# Editing a minibinder against glycine cleavage system H protein

The target is glycine cleavage system H protein from Rozella allomycis: MWMNRFYQLNDIRNMRTIGRYLSTMLYTREHEWLQMLENNEAKIGITSYAQKALGDVVYVEIYSGKTVKQKESIGAVESVKAASDIYSPADGTIIEVNEKVVESPKLINDSPENEGWLCKLKVDPNFDSKMLMNEADYAKYCKGAKE

The starting binder is a 70-residue minibinder: SPWKNRNFPSDEAYYEHEMKRYNVIISNFFSEEEQERVYGEIEGMSRDEKLAYLDAAVDRFFAEARAAQQ

In silico complex, binder last:
Amino acid sequence: MWMNRFYQLNDIRNMRTIGRYLSTMLYTREHEWLQMLENNEAKIGITSYAQKALGDVVYVEIYSGKTVKQKESIGAVESVKAASDIYSPADGTIIEVNEKVVESPKLINDSPENEGWLCKLKVDPNFDSKMLMNEADYAKYCKGAKE
Amino acid sequence: SPWKNRNFPSDEAYYEHEMKRYNVIISNFFSEEEQERVYGEIEGMSRDEKLAYLDAAVDRFFAEARAAQQ
């Protein structure tokens, strides 16, 4: 198993991806983040960019137990300005909802990318991750979207 | 309510959803005095009357919050 390619990919990005995804977030163009955990689990939330655009969050609903494909709705967030659907970054099943956020939606504004996680997904390990961005690419996307 | 156009299996399911939603909003954002007033006012109202009253109360709160944010 110890080879110059950890699998057939073998470039520095793929090795970095395998090793770093345990602590690294991936992003959608719709401003969701995905943090891969152990055992094909992942946390999902919205980015700081999204919570700033939404303003004060007043209600959130996540469809506990739903099985979703990438880009399917997992719930919605309501702010004083608008309501927005939340779309899954990956294929999987929603196995846990962050009840702290459901009870106190302000947590999404205060800690969107940490304590304000929305749900946990049991990820289908074969989902297509090519639409997801790393942090650097997401930062470029957000800078270009403002332009 | 931004939720009224969502698919609910019945009027009862919509009512229960909206009451839960209003309770979350009111408990997190209304003062204790406003909470007591609102829940006192809706006591004895029909379901449709409660929804209309709470929707108006929350809309006023959001309008004030939006104005404060500019």
């Amino acid at each position: 198993m110890w080879m110059n390619r950890f699998y057939q990919l073998n470039d520095i990005r793929n090795m970095r991806t395998i090793g770093r995804y345990l602590s690294t977030m991936l992003y959608t163009r719709e401003h969701e983040w995905l943090q891969m955990l152990e055992n094909n689990e992942a946390k999902i939330g919205i980015t700081s960019y999204a919570q700033k655009a939404l303003g004060d969050v007043v209600y959130v609903e996540i469809y506990s137990g739903k099985t979703v494909k990438q880009k399917e709705s997992i719930g919605a967030v309501e702010s004083v300005k608008a309501a927005s659907d939340i779309y899954s970054p990956a294929d999987g099943t929603i196995i846990e909802v962050n009840e702290k956020v459901v009870e106190s939606p302000k947590l999404i504004n205060d800690s969107p990318e940490n304590e304000g996680w929305l749900c946990k997904l049991k990820v289908d390990p074969n989902f297509d991750s090519k639409m997801l961005m790393n942090e650097a690419d997401y930062a470029k996307y957000c800078k270009g979207a403002k332009e | 309510s931004p939720w009224k156009n969502r698919n609910f299996p019945s009027d009862e399911a919509y009512y229960e959803h909206e009451m839960k939603r209003y309770n979350v909003i009111i408990s997190n954002f209304f003062s204790e005095e406003e909470q007591e007033r609102v829940y006192g006012e809706i006591e004895g109202m029909s379901r449709d009357e409660k929804l209309a009253y709470l929707d108006a109360a929350v809309d006023r709160f959001f309008a004030e919050a939006r104005a404060a944010q500019q």

The site centres on target strands that expose Val58, Tyr59, Ala76 and Ala83 among the acidic Glu61, Glu78 and Asp85. Target loops add Asp56 and Val80, and a helix contributes Glu103 and Pro105. The binder meets this surface with its N-terminal loop and its first and third helices.

All structures and outcomes here are computed, so tighter or weaker binding describes the quality of a predicted interface, with no experiment behind it. Each design is made from the best one so far, the incumbent, and compared with it.

Design 1. Ile25Tyr replaces an isoleucine in the binder's first helix that rests against target Val58. The design is predicted to bind much more weakly than the starting binder, which remains the incumbent. No reliable pose emerges, so the tyrosine's contacts are unknown. A plausible reading is that a compact aliphatic side chain suits the valine, while a long ring with a polar tip is hard to accommodate.

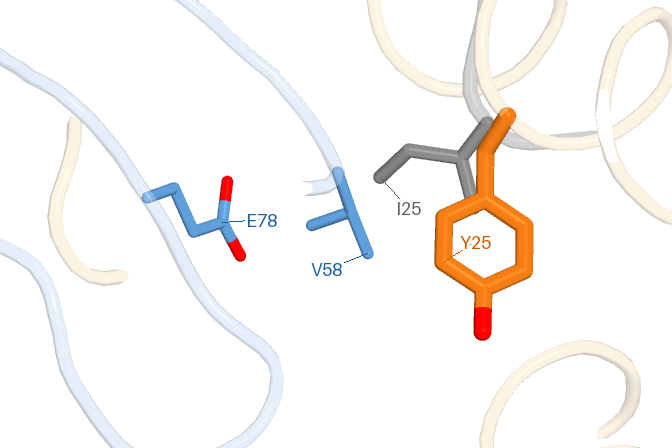
Ile25Tyr near target Val58 and Glu78, with the old side chain in gray, the new one in orange and target residues in blue. Dashes in these pictures mark polar contacts in a single prediction; only those that persist from model to model count as bonds in the text.

Design 2. Arg21Met changes a first-helix arginine that lies against target Tyr59 and forms a salt bridge with target Glu78. Predicted binding is far weaker, and the edit is dropped. The binder cannot be placed with confidence. Methionine offers a long, flexible chain but no charge, which suggests that packing alone cannot make up for the salt bridge.

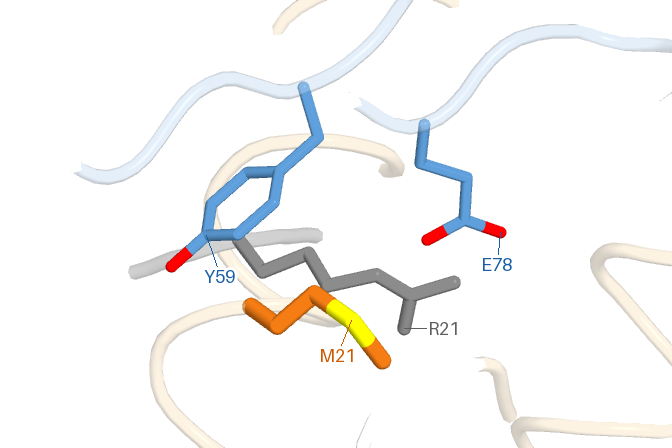
Arg21Met, shown with target Tyr59 and Glu78.

Design 3. Asp55Glu lengthens an acidic side chain in the binder's third helix that has no lasting contact with the target. This design is predicted to bind about as tightly as the incumbent, which stays. The glutamate makes no steady contact either, and keeping the same charge away from the interface probably changes little.

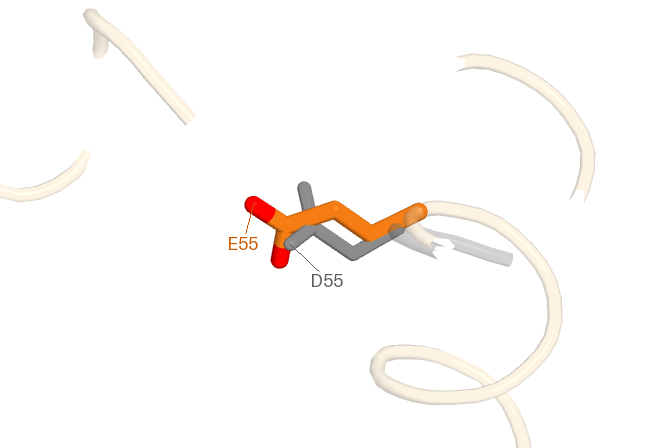
Asp55Glu, with no target residue close enough to draw.

Design 4. Pro2Ser alters the binder's N-terminal loop, where proline touches target Glu78 and Ala83. The result is predicted to bind much more weakly and is set aside. Serine has no consistent contact with the target. Being small and polar, it likely lacks the nonpolar surface that lets proline settle here, and it may also loosen the loop.

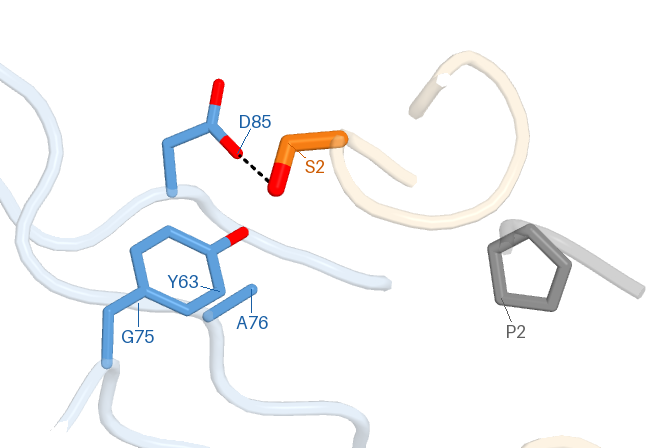
Pro2Ser, with the old binder laid onto the new pose, near target Tyr63, Gly75, Ala76 and Asp85.

Design 5. Arg21Val returns to the binder arginine that spans target Tyr59 and Glu78. The prediction is for far weaker binding, so arginine stays. There is no trustworthy pose to inspect. Valine is short and a poor helix former, but what it shares with methionine is the missing positive charge, again pointing to the salt bridge.

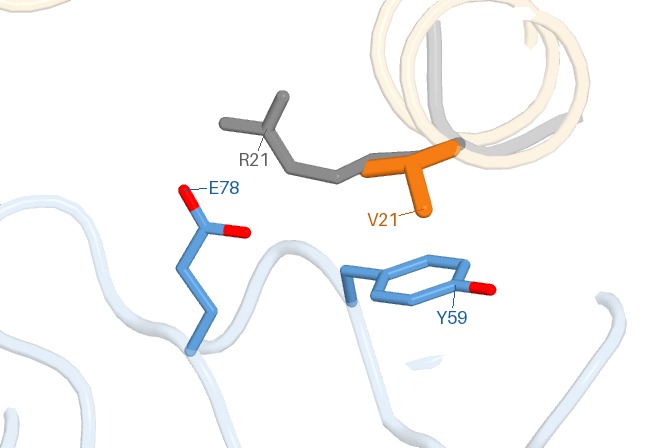
Arg21Val laid onto the earlier design's pose, beside target Tyr59 and Glu78.

Design 6. Asn28Glu swaps out a first-helix asparagine that hydrogen bonds to the backbone of target Glu103. This design is predicted to bind much more weakly and is discarded. Its placement on the target is uncertain. Asparagine's amide can donate a hydrogen bond and a charged glutamate cannot, so the edit may break that link while bringing negative charge to an acidic surface.

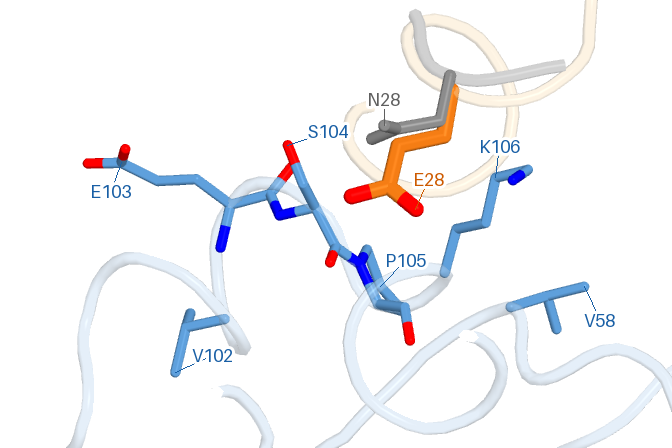
Asn28Glu laid onto the earlier design's pose, with target Val58 and the stretch from Val102 to Lys106.

Design 7. Asn28Ser puts a small, neutral residue in place of the same link to the target's Glu103 backbone. Predicted binding falls sharply, leaving the starting binder as incumbent. No dependable pose is found. Serine can donate a hydrogen bond but may be too short to reach, which suggests that charge is not the only concern at this position.

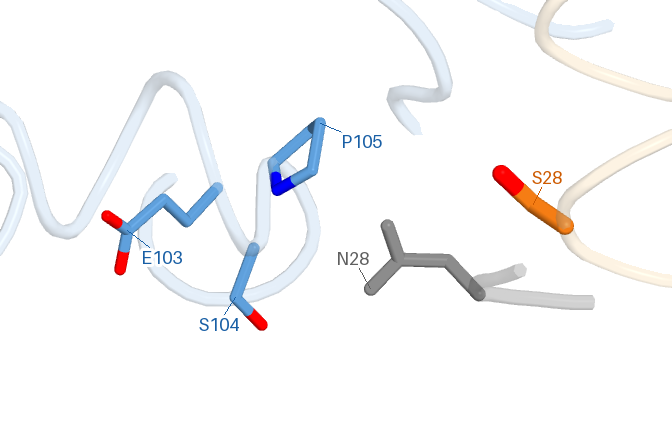
Asn28Ser next to target Glu103, Ser104 and Pro105.

Design 8. Pro2Phe/Asp55Glu changes both the loop proline that touches target Glu78 and Ala83 and the third-helix aspartate that has no steady partner. The pair is predicted to bind more tightly, and both edits enter the new incumbent. Binder Phe2 lies across target Ala76, Ala83 and Ser84, while binder Arg66 gains contact with target Lys81. Since Asp55Glu alone makes no clear difference, phenylalanine is the likely cause. Those small target side chains appear to leave a shallow patch that a broad ring can cover.

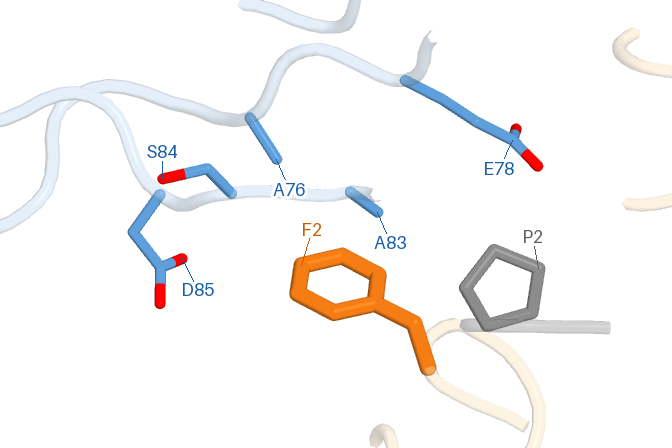
Pro2Phe among target Ala76, Glu78, Ala83, Ser84 and Asp85.

Design 9. Phe2Ile exchanges the binder ring over target Ala76, Ala83 and Ser84 for a branched aliphatic side chain. The design is predicted to bind far more weakly, so Phe2 is kept. Isoleucine reaches only Ala83, and the neighbouring binder Trp3 loses its packing against target Glu78. Hydrophobicity alone seems insufficient: the ring's reach and flat shape probably help seat the loop.

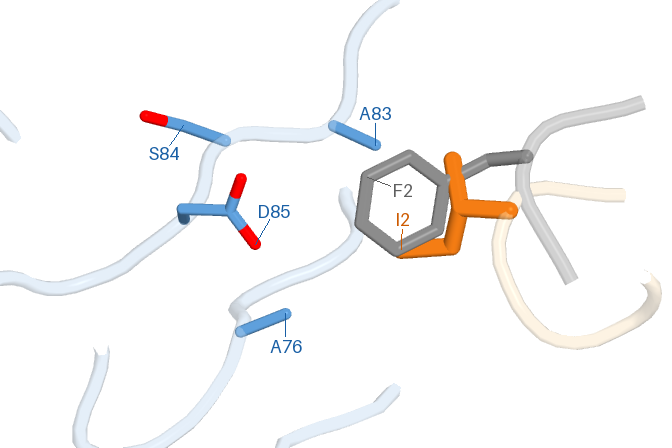
Phe2Ile with target Ala76, Ala83, Ser84 and Asp85.

Design 10. Phe2Leu/Ile25Arg replaces that same ring along with the first-helix isoleucine on target Val58. Much weaker binding is predicted, and neither edit is carried forward. The complex is too uncertain for contacts to be read. Leucine may cover the alanine patch poorly, and arginine may put a charge against a nonpolar surface, but neither edit is tried alone, so the loss cannot be assigned.

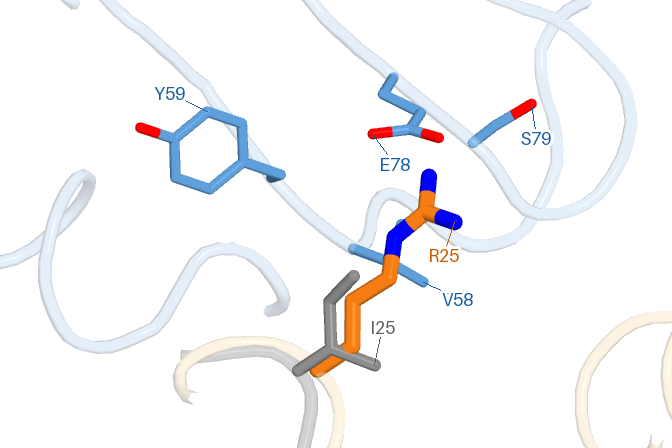
Ile25Arg laid onto the earlier design's pose, near target Val58, Tyr59, Glu78 and Ser79.

Design 11. Asn28Gln adds a methylene to the binder amide that bonds to the backbone of target Glu103. This variant is predicted to bind much more weakly, and the incumbent stands. It yields no convincing pose. With the amide chemistry preserved, geometry is the likely issue: glutamine and glutamate are longer than asparagine, serine is shorter, and a backbone partner has little freedom to adjust.

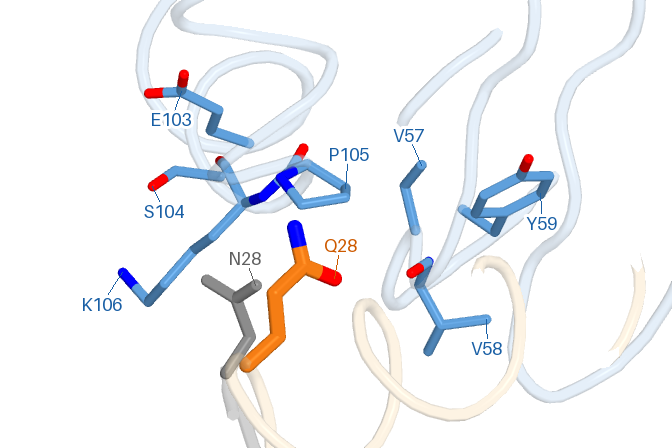
Asn28Gln laid onto the earlier design's pose, with target Val57 to Tyr59 and Glu103 to Lys106.

Design 12. Trp3Arg edits the binder's loop tryptophan, which nestles against target Tyr59, Glu61, Ala76 and Glu78 and also hydrogen bonds to Glu78. The predicted result is far weaker binding, so tryptophan remains. The arginine variant cannot be positioned reliably. Although a positive charge could pair with the nearby glutamates, it probably cannot replace a rigid indole that supplies broad packing and a hydrogen bond together.

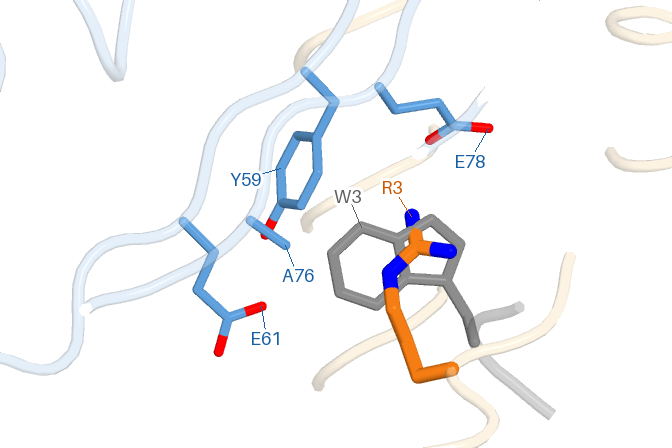
Trp3Arg laid onto the earlier design's pose, among target Tyr59, Glu61, Ala76 and Glu78.

Design 13. Ala57Val enlarges a residue in the binder's third helix that has no regular contact with the target. The design is predicted to bind more tightly and becomes the incumbent. Valine makes no steady target contact either, so the contacts do not explain the gain. Altered packing within the binder is one possibility.

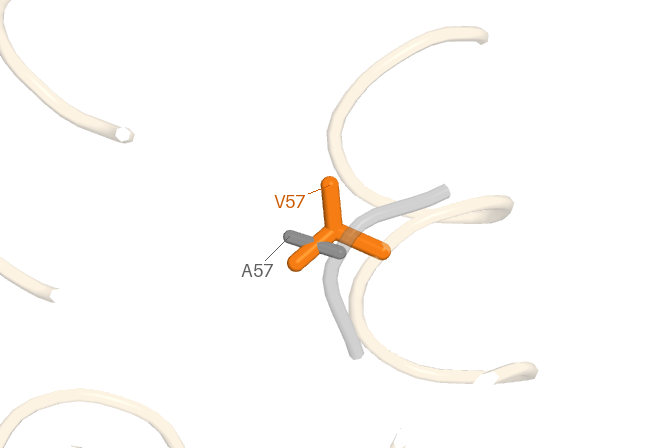
Ala57Val, with no target residue near enough to be shown.

Design 14. Ala65His places an imidazole ring where a third-helix alanine touches target Val80. Binding is predicted to be much weaker, and the edit is left behind. Histidine still touches Val80, so the contacts offer no clear explanation. Its larger, more polar side chain may fit this close approach less well than a methyl group does.

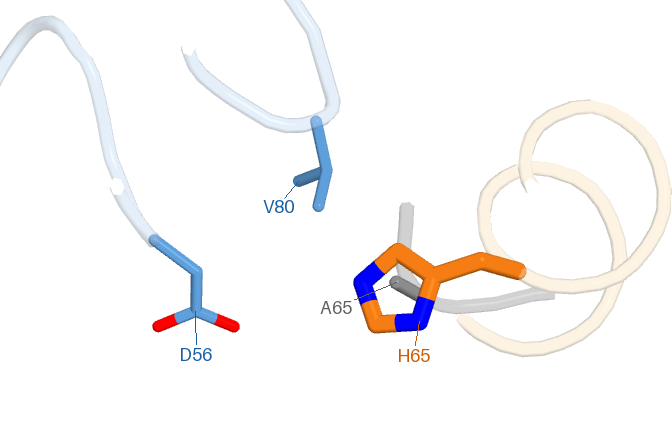
Ala65His beside target Asp56 and Val80.

Design 15. Arg66Asn shortens a third-helix residue that hydrogen bonds to the backbone of target Val80 and leans on Val80 and Lys81. Predicted binding is essentially unchanged, and the incumbent keeps its arginine. Asparagine makes the same backbone bond and touches the same residues. That suggests hydrogen bonding matters more here than length or positive charge.

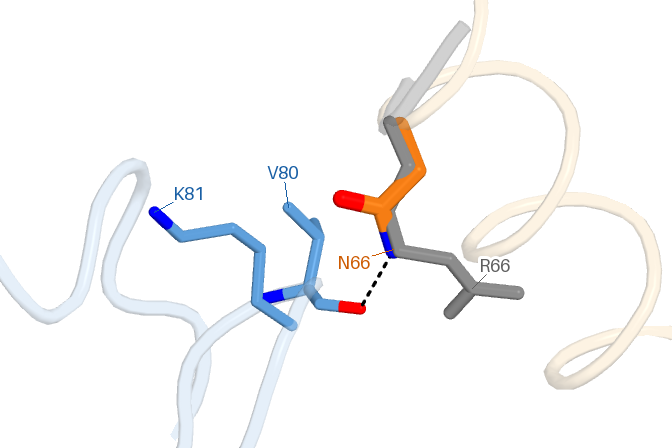
Arg66Asn with target Val80 and Lys81.

Design 16. Phe62Ile substitutes isoleucine for a third-helix ring that contacts target Val58, Glu78 and Val80. This design is predicted to bind more tightly and takes over as incumbent. Binder Ile62 touches only Val80, and binder Gln69 now also packs against that valine. The smaller side chain may let the helix settle more comfortably on the target loop, even though its own footprint shrinks.

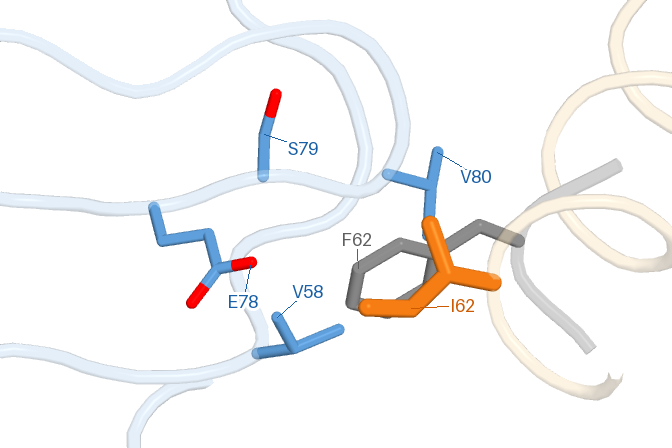
Phe62Ile near target Val58, Glu78, Ser79 and Val80.

Design 17. Phe2Tyr/Arg47Gln adds a hydroxyl to the binder ring on target Ala76, Ala83 and Ser84, and neutralises a third-helix arginine with no stable target contact. The pair is predicted to bind about as tightly as the incumbent and is not adopted. Tyr2 keeps the ring's contacts and adds packing and a hydrogen bond with target Asp85, while Gln47 stays off the interface. Binder Arg6 gains packing with target Tyr63, and binder Gln69 loses its packing with target Val80. Tyrosine appears to be tolerated, though the two edits could be offsetting each other.

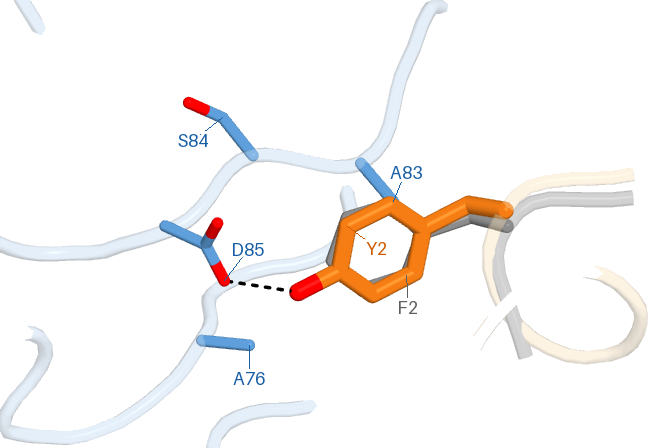
Phe2Tyr alongside target Ala76, Ala83, Ser84 and Asp85.

The best overall is design 16, which carries Pro2Phe/Asp55Glu/Ala57Val/Phe62Ile. Its interface is modelled with confidence, and it is predicted to bind far more tightly than the starting binder.

Its sequence is: SFWKNRNFPSDEAYYEHEMKRYNVIISNFFSEEEQERVYGEIEGMSRDEKLAYLEAVVDRFIAEARAAQQ

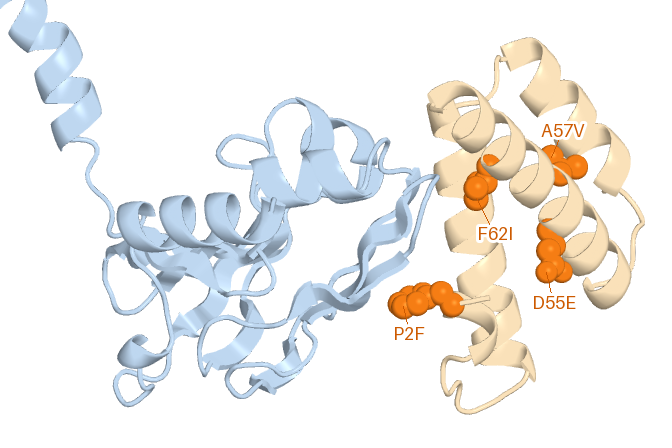
The whole final complex, with the target in pale blue, the binder in pale orange and side chains that differ from the start as orange spheres.

For this target, the predictions favor aromatic rings in the binder's N-terminal loop. Position 2 does best with phenylalanine, or probably tyrosine, spread over target Ala76, Ala83 and Ser84, while serine and isoleucine fare poorly. Position 3 favors tryptophan, which combines broad packing with a hydrogen bond to target Glu78. Arginine is a poor substitute there despite the acidic surroundings.

Along the first helix, the predictions favor keeping the original residues at every position tried. Binder Arg21 pairs with target Glu78 while lying against Tyr59, Ile25 gives target Val58 a compact nonpolar partner, and Asn28 seems to have just the reach for the target's Glu103 backbone. Uncharged replacements at 21, a bulky polar ring at 25 and longer or shorter side chains at 28 all come with large predicted losses. In the final model, binder Arg6 and His17 also engage target Glu61, and binder Val24 and Phe29 add nonpolar packing, but no edit tests them.

On the third helix, the predictions favor modest nonpolar side chains around target Val80: isoleucine over phenylalanine at binder position 62, and alanine over histidine at 65. Position 66 accepts either arginine or asparagine as a partner for the Val80 backbone, and valine at binder position 57 helps for reasons the contacts do not reveal. Overall, the favored binder lays broad rings over the target's small side chains, keeps bulk away from target Val80 and preserves its polar links to target Glu78 and the Glu103 backbone.